Reshaping a nanobody against a DUF1273 protein

A surface that mixes greasy side chains, charged groups and stretches of backbone asks a binder to cover hydrocarbon without stranding polar atoms away from water. The DUF1273 domain-containing protein from a Clostridiales bacterium poses this problem at a site built from helices, a strand and loops. Every structure and binding effect described here is computed, and none is measured.

Target sequence: MNLCNITPPEQTCCFTGHRRIQPSQVEELNKRLSSIIDTLYKEGVRHFRCGGALGFDSLAALAVIRSKREHSDIRLILILPCIDQTHGWSRADERIYERIRESADEVVYTATEYSRQNMLLRDRALVDGCGICVAYMNSASGGTGYTVRYAVRSGLRVLNLGKSAIPIFTTA

Starting nanobody: DVQLQASGGGSVQAGGSLRLSCVASQNIFNFDSMGWYRQVPGSQRERVALIFDDEPVYAGSVEGRFTISRDNAKNSIYLQMNNLKPEDSAVYYCRADSIRSYWGQGTQVTVSS

Backbone model:
């Protein structure tokens, strides 16, 4: 697969996060995703990459899609591990996935079939060429941890929405 | 705004040690990462060490010789540099990352043969 859009890394952001999100956290995550996308857009970010998985990936993609309504030069790029990623998903989840895929400006498949190695290849392809990674990570283990460590070691600016912030006295 | 104050540079003979300090004007828990970069004249800044979410990451050239640490109570990070080599001579910069990146002023490290 050729990600032939030679965009400066500082204009490209990827998302990675856990596939299971507590329902009580969804509303807050949606607000934080909208805010961070708006901030990054004002800094010149135009290309947003998502991996197409359940959970955080879906929330991030939907947030980008919403932001595209306000900013026509935003591009959503899906970096997918295989053609049949949704095998075994619920019909509701499949419908959301298809809506996201239909709204994307580019869809890239890094492999034809699922395997552990192909998931790792997707994770690297998601990060390679980006300057920023927005993560939702509560644990350093697993696929999200792998992707975040790869992003950090690759020199990306990594922002973790799963980290609890210490309250400050001045806010917007 | 965020201010980062780096200190601790100096001159040392090869094999020696130095300890760099960087103090932030804000609570460093609020940054996603903090770390050290270095630059020799005519080259790009290179990452030396970083703390991301309590985990240190090192450049291969310094691993085993340098140790980065963080003291949240003092809003500080440190770089303990042991077994210094002439190729470690550079200006060292402290950096903090959140939605924006912040740089401290440089501190010169000179290692003589």
């Amino acid at each position: 697969m050729n990600l032939c859009n030679i965009t400066p890394p500082e204009q490209t952001c990827c998302f990675t996060g856990h596939r299971r999100i507590q329902p009580s956290q969804v509303e807050e995550l949606n607000k934080r995703l909208s805010s961070i996308i708006d901030t990054l857009y004002k800094e010149g970010v135009r290309h947003f990459r998502c991996g197409g998985a359940l959970g955080f990936d879906s929330l991030a993609a939907l947030a980008v899609i919403r932001s595209k309504r306000e900013h026509s030069d935003i591009r959503l790029i899906l970096i997918l591990p295989c053609i049949d990623q949704t095998h075994g998903w619920s019909r509701a989840d499949e419908r959301i996935y298809e809506r996201i895929r239909e709204s994307a400006d580019e869809v890239v498949y890094t492999a034809t079939e699922y395997s552990r190695q192909n998931m790792l290849l997707r994770d690297r392809a998601l990060v390679d060429g980006c300057g920023i990674c927005v993560a939702y990570m509560n644990s350093a283990s697993g696929g999200t941890g792998y992707t975040v460590r790869y992003a950090v070691r690759s020199g990306l600016r990594v922002l973790n929405l799963g980290k609890s912030a210490i309250p400050i006295f001045t806010t917007a | 705004d965020v201010q980062l104050q780096a200190s601790g540079g100096g001159s040392v003979q090869a094999g020696g040690s130095l300890r760099l300090s960087c103090v932030a004007s804000q609570n460093i828990f609020n940054f996603d990462s903090m770390g050290w970069y270095r630059q020799v004249p005519g080259s790009q800044r290179e990452r030396v060490a970083l703390i991301f979410d309590d985990e240190p990451v090192y450049a291969g050239s310094v691993e085993g010789r340098f140790t980065i640490s963080r003291d949240n109570a003092k809003n500080s990070i440190y770089l303990q540099m042991n077994n210094l080599k002439p190729e470690d001579s550079a200006v060292y910069y402290c950096r903090a990352d959140s939605i924006r990146s912040y740089w401290g002023q440089g501190t010169q490290v000179t290692v003589s043969s």

Numbering runs sequentially along each chain and follows no antibody scheme. At the start, the binder's CDR1 loop lies along target residues L159 to I166, while F52 in CDR2 rests on target V148, V152 and V158. CDR3 reaches target I36 and R157, and framework residue R47 hydrogen bonds to the backbone of target V152. Each design is compared with the reference, the best design so far. Changes always refer to the binder.

The first design combines L50V in CDR2 with D97F in CDR3. L50 only grazes target V152, and D97 lies against target R157. The pair is predicted to impair binding severely, and the starting nanobody remains the reference. No reliable complex emerges. Losing a negative charge beside an arginine is a plausible cause, but this design cannot separate the two changes.

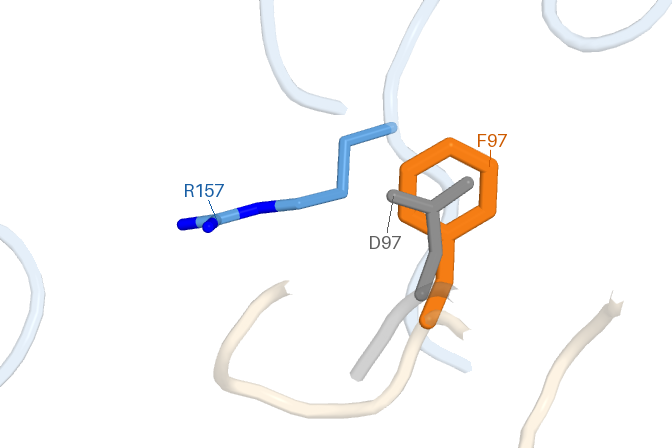
D97F beside target R157, with the old side chain in gray, the new one in orange and target residues in blue. Here and below, any dashes link polar atoms that lie close in one sampled model; the description keeps to bonds found in a majority of the models.

I99K alters a CDR3 residue that rests on target I36 and hydrogen bonds through its backbone to target R157. This design comes out far behind in the prediction, with no dependable placement on the target. Lysine keeps the backbone groups, so the likely trouble is a charged side chain where isoleucine covered a hydrophobic spot.

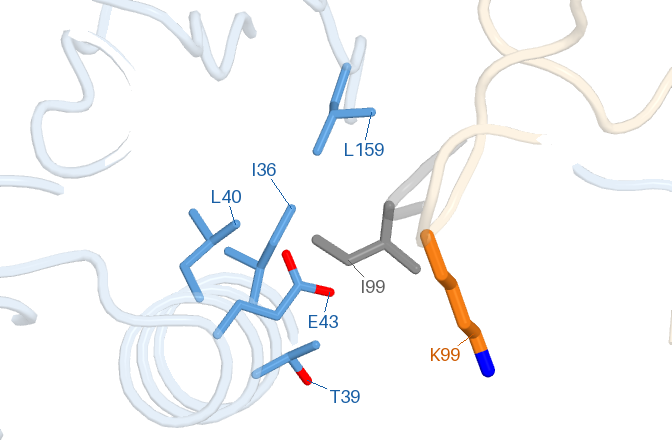
I99K laid onto the earlier pose, near target I36, T39, L40, E43 and L159.

Next door, S98D replaces a serine that only brushes target R157 and L159. The design is much less likely to bind, by the model, which cannot position it with any certainty. Although an arginine is nearby, aspartate is larger than serine and costlier to remove from water, and it may fit poorly beside the leucine.

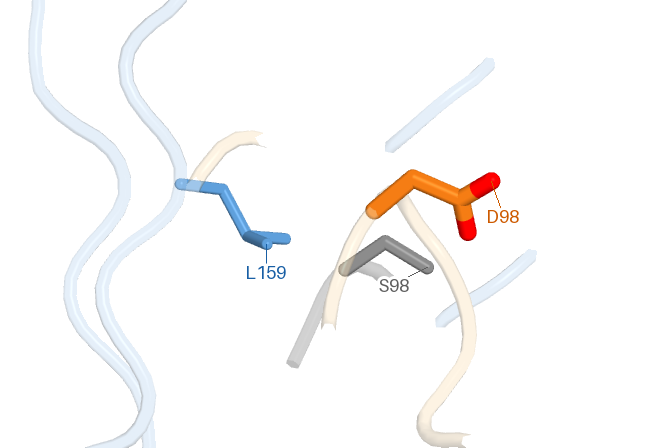
S98D next to target L159.

In CDR1, F29N replaces a phenylalanine that lies on target I166 and makes a backbone hydrogen bond to target K163. It is inferior by the score, and the reference stands. The binding geometry becomes uncertain, perhaps because a small polar amide cannot cover the isoleucine as the ring does.

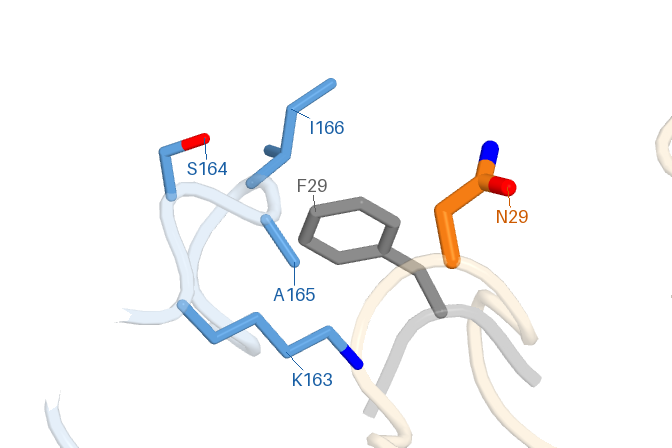
F29N near target K163, S164, A165 and I166.

S98A removes the hydroxyl from the serine at the edge of target R157 and L159. The change is predicted to be neutral and is not kept. Alanine just reaches L159, while binder F29 and N30 lose their contacts with target I166. The hydroxyl appears dispensable, which suggests that staying small is what matters here.

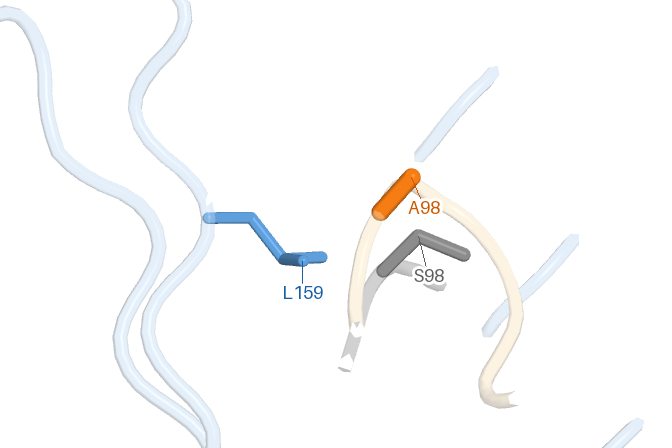
S98A next to target L159.

D53S changes a CDR2 aspartate that makes only glancing contact with target M137. It is predicted to improve binding, and this design becomes the reference. S53 sits against target A165 and hydrogen bonds to the backbone of target I166. Binder F52 gains target I168, and binder E55 now meets target P167 and bonds to the I168 backbone. In exchange, F29 and N30 give up contacts with target K163 and I166. Removing a poorly partnered charge probably lets CDR2 settle against this target loop.

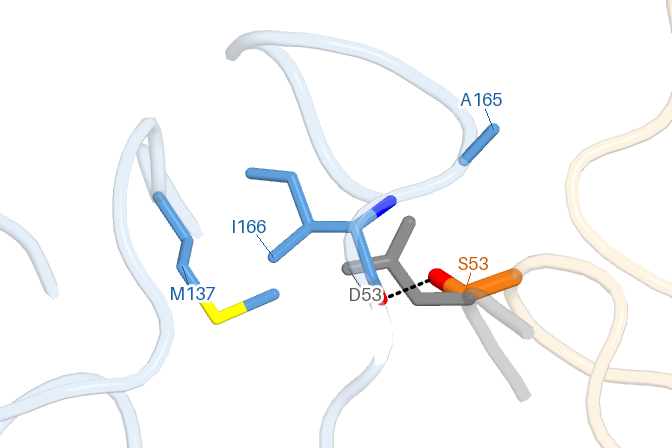
D53S among target M137, A165 and I166.

The next design pairs F52Y with S53Y. F52 covers target V148, V152, V158 and I168, and S53 holds target A165 and I166. Together the changes are predicted to be strongly deleterious, so neither is kept. The model finds no convincing complex. A large ring may not fit where serine sits in this arrangement, though either tyrosine could be responsible.

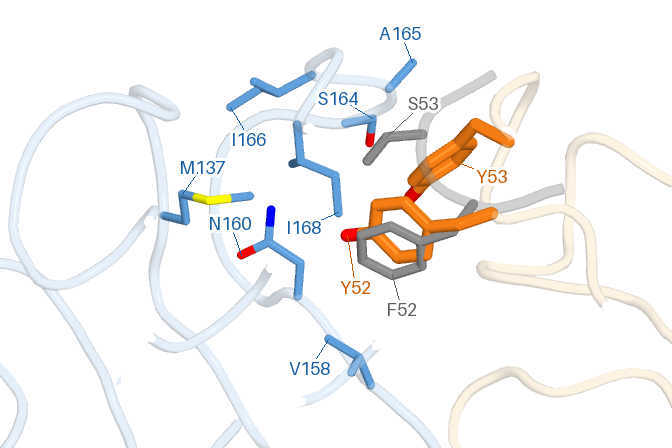
F52Y and S53Y near target M137, V158, N160, A165, I166 and I168.

E55L replaces a CDR2 glutamate that lies against target P167 and F169 and hydrogen bonds to the backbone of I168 and F169. By the score it is far inferior, and it has no well-defined position on the target. Leucine's side chain cannot accept hydrogen bonds from backbone amides, and it seems to offer nothing that compensates.

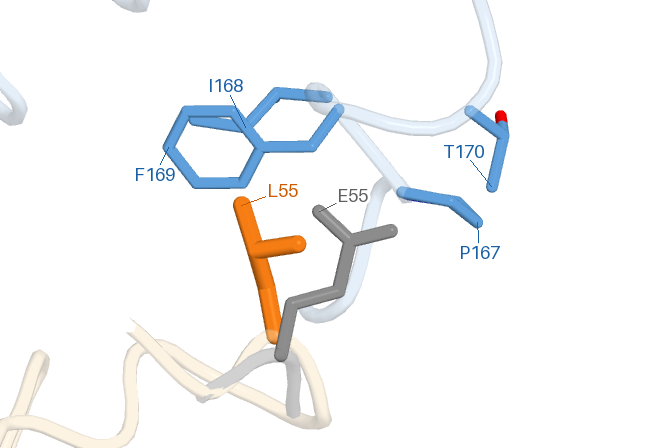
E55L laid onto the earlier pose, beside target P167, I168, F169 and T170.

D97S alters the aspartate resting on target R157, this time with no accompanying change. The prediction puts it far behind and yields no trustworthy complex. Serine is polar but shorter and uncharged, so attraction between the carboxylate and the arginine may be important, even though the reference shows contact without a defined salt bridge.

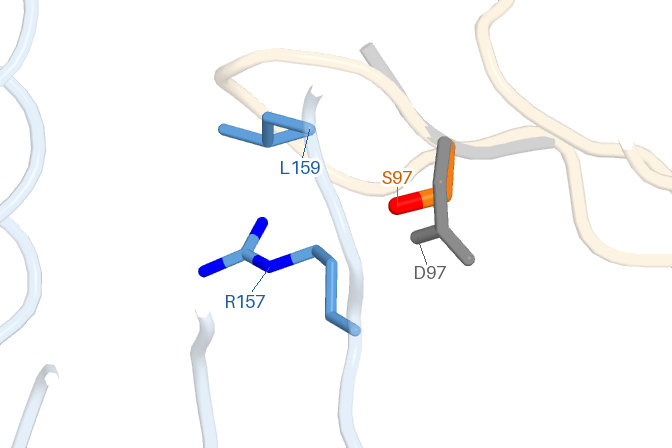
D97S laid onto the earlier pose, near target R157 and L159.

F52Y alone adds a hydroxyl to the ring covering target V148, V152, V158 and I168. It comes out about level with the reference, which stays in place. Y52 keeps all of these contacts except V148, so the patch seems to accept either ring. This points to S53Y, alone or in combination, as the difficulty in the earlier pair.

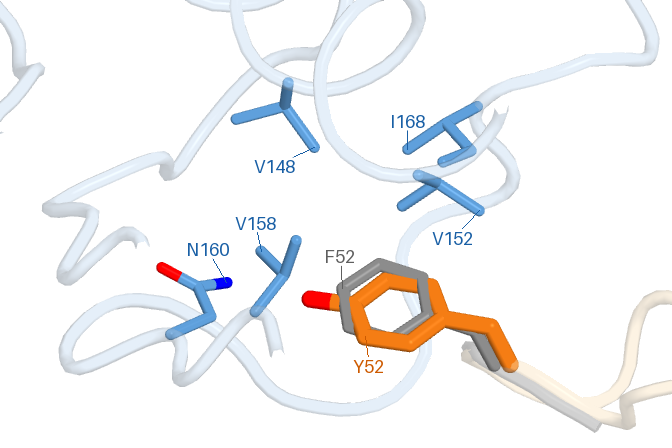
F52Y among target V148, V152, V158, N160 and I168.

D32T changes a CDR1 aspartate that rests on target L159 and hydrogen bonds to the backbone of target N160. The change is predicted to impair binding and is dropped. The binder shifts, leaving T32 only skimming target N160 and S164. Binder E55 loses its bonds to target I168 and F169, and binder I99 loses target T39. The aspartate's hydrogen bond may therefore help position the whole nanobody.

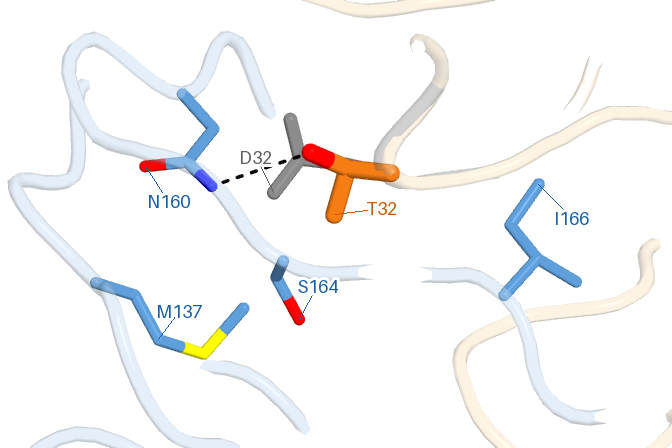
D32T near target M137, N160, S164 and I166, with the old binder laid onto the new pose.

With E55M, methionine replaces the glutamate bonded to the backbone of target I168 and F169. The model finds this design far less likely to bind and gives it no reliable placement. Methionine has similar reach but, like leucine, apparently gains too little to pay for the lost hydrogen bonds.

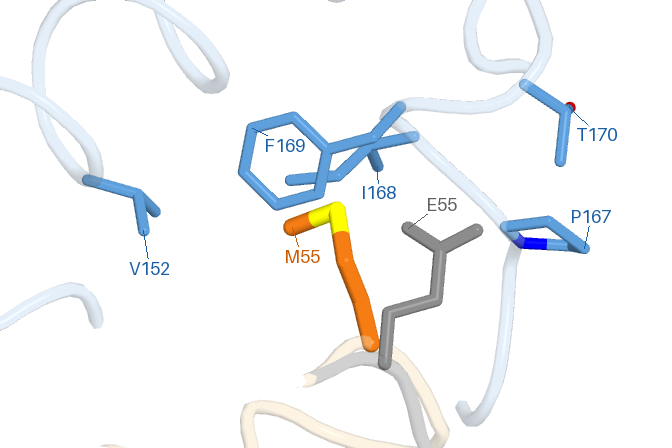
E55M laid onto the earlier pose, near target V152, P167, I168, F169 and T170.

D97A trims the aspartate against target R157 to a methyl group. It is predicted to be highly deleterious, and the complex is again unresolved. Phenylalanine, serine and alanine differ widely, yet all lack the negative charge, which strengthens the inference that this position needs it.

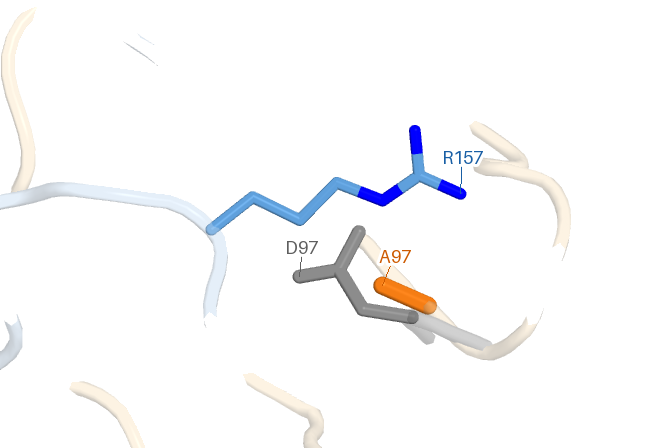
D97A beside target R157.

E55F puts an aromatic ring in place of the glutamate that contacts target P167, I168 and F169. This design comes out ahead in the prediction and becomes the reference. The binder shifts, and F55 lies on the target helix at R149, V152 and R153. Binder V57 moves from target F169 to V152, R47 gains a bond to the target R153 backbone, and F29 settles against target K163. F52 loses target I168, and S53 has no consistent partner. A flat ring can lie along arginine side chains and cover valine, which may explain why it compensates for glutamate when leucine and methionine do not.

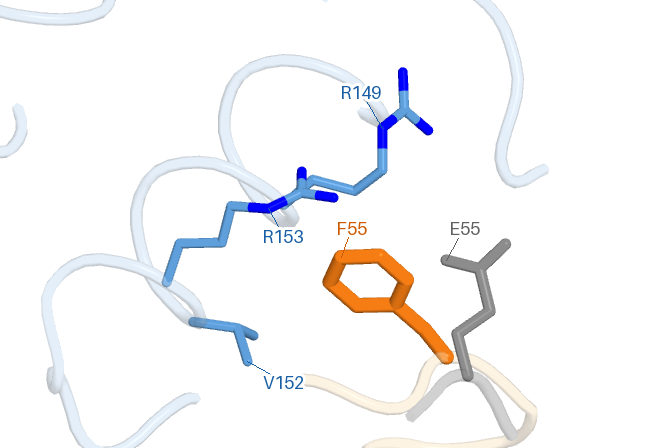
E55F with target R149, V152 and R153, the old binder laid onto the new pose.

F52Y and S53Y are now combined on this reference, where F52 covers target V148, V152 and V158 and S53 is unengaged. The pair is predicted to be beneficial, and both changes are carried forward. Y52 keeps the three valines and adds target F169, while Y53 rests on target N160 and P167. Binder D54 now meets target I168 and F169 and bonds to the F169 backbone, although F29 loses target K163 and I99 loses target L40. Neither tyrosine can be credited alone. The same pair fared badly before E55F, so the shift probably makes room at position 53. A change's effect can depend on its neighbors.

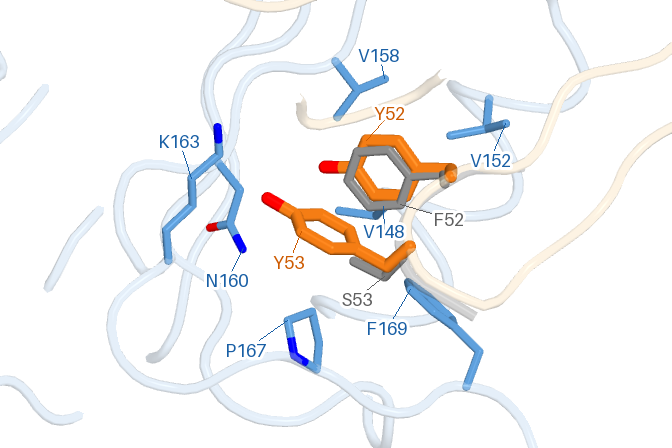
F52Y and S53Y among target V148, V152, V158, N160, K163, P167 and F169.

S98I enlarges the serine that sat lightly against target R157 and L159 in the starting complex. The design is markedly inferior by the score, with no credible bound arrangement. Since alanine is tolerated while aspartate and isoleucine are not, limited space beside the target strand is the simplest explanation.

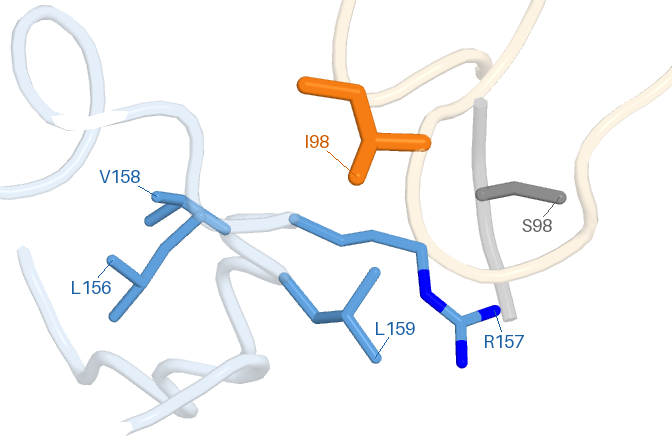
S98I laid onto the earlier pose, along target L156, R157, V158 and L159.

Y52F and D54S are made together. Y52 covers the three target valines and F169, while D54 contacts target I168 and F169 and hydrogen bonds to the F169 backbone and to both backbone and side chain of T170. The design comes out behind in the prediction, and the reference holds. F52 keeps the valines but trades F169 for target M137, and S54 only grazes target P167, I168 and T170. Binder F29 loses target I166, and F55 loses target F169. The missing aspartate bonds are a likely cause, but the two changes are not separated.

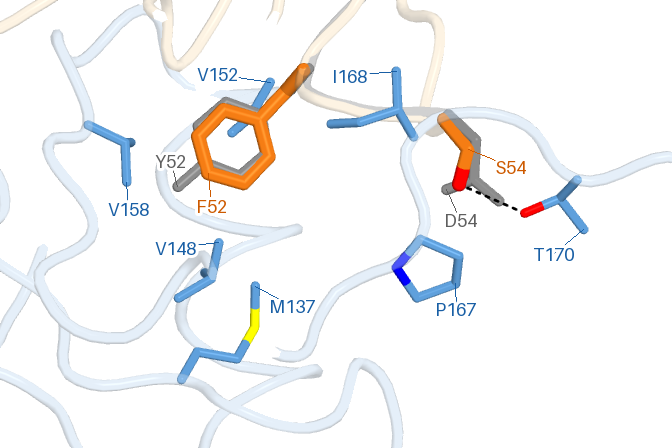
Y52F and D54S near target M137, V148, V152, V158, P167, I168 and T170.

The best design overall carries F52Y, D53Y (by way of serine) and E55F, all in CDR2. It is far superior to the start by the score, and its interface is predicted with confidence.

Final nanobody: DVQLQASGGGSVQAGGSLRLSCVASQNIFNFDSMGWYRQVPGSQRERVALIYYDFPVYAGSVEGRFTISRDNAKNSIYLQMNNLKPEDSAVYYCRADSIRSYWGQGTQVTVSS

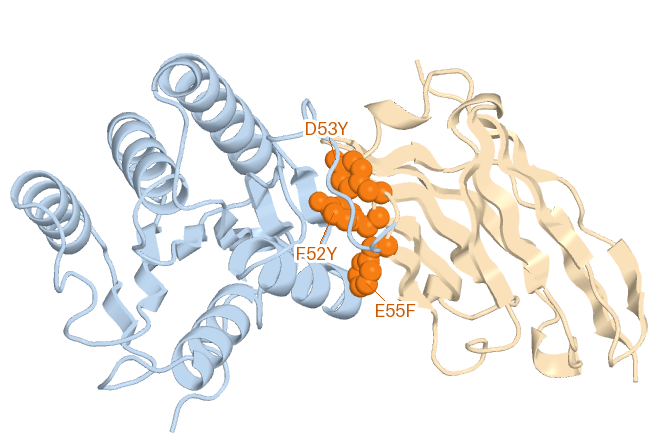
The final complex, with the target in pale blue, the binder in pale orange and the side chains that differ from the start as orange spheres.

For this target, the predictions favor an aromatic CDR2 supported by well-placed aspartates. A ring at binder position 52 covers target V148, V152 and V158, and phenylalanine at 55 lies across target R149, V152 and R153. With F55 present, tyrosines at 52 and 53 extend the contact to target F169, N160 and P167. Binder D32 bonds to the target N160 backbone and, in the final complex, forms a salt bridge with K163. D97 belongs beside target R157, and D54 probably helps by holding target F169 and T170. Hydrophobic F29 and I99 cover target I166 and I36, respectively.

The predictions disfavor removing those aspartates, putting asparagine at 29 or lysine at 99, using leucine or methionine at 55, and adding the tyrosine pair without F55. At position 98, they favor a side chain as small as serine or alanine.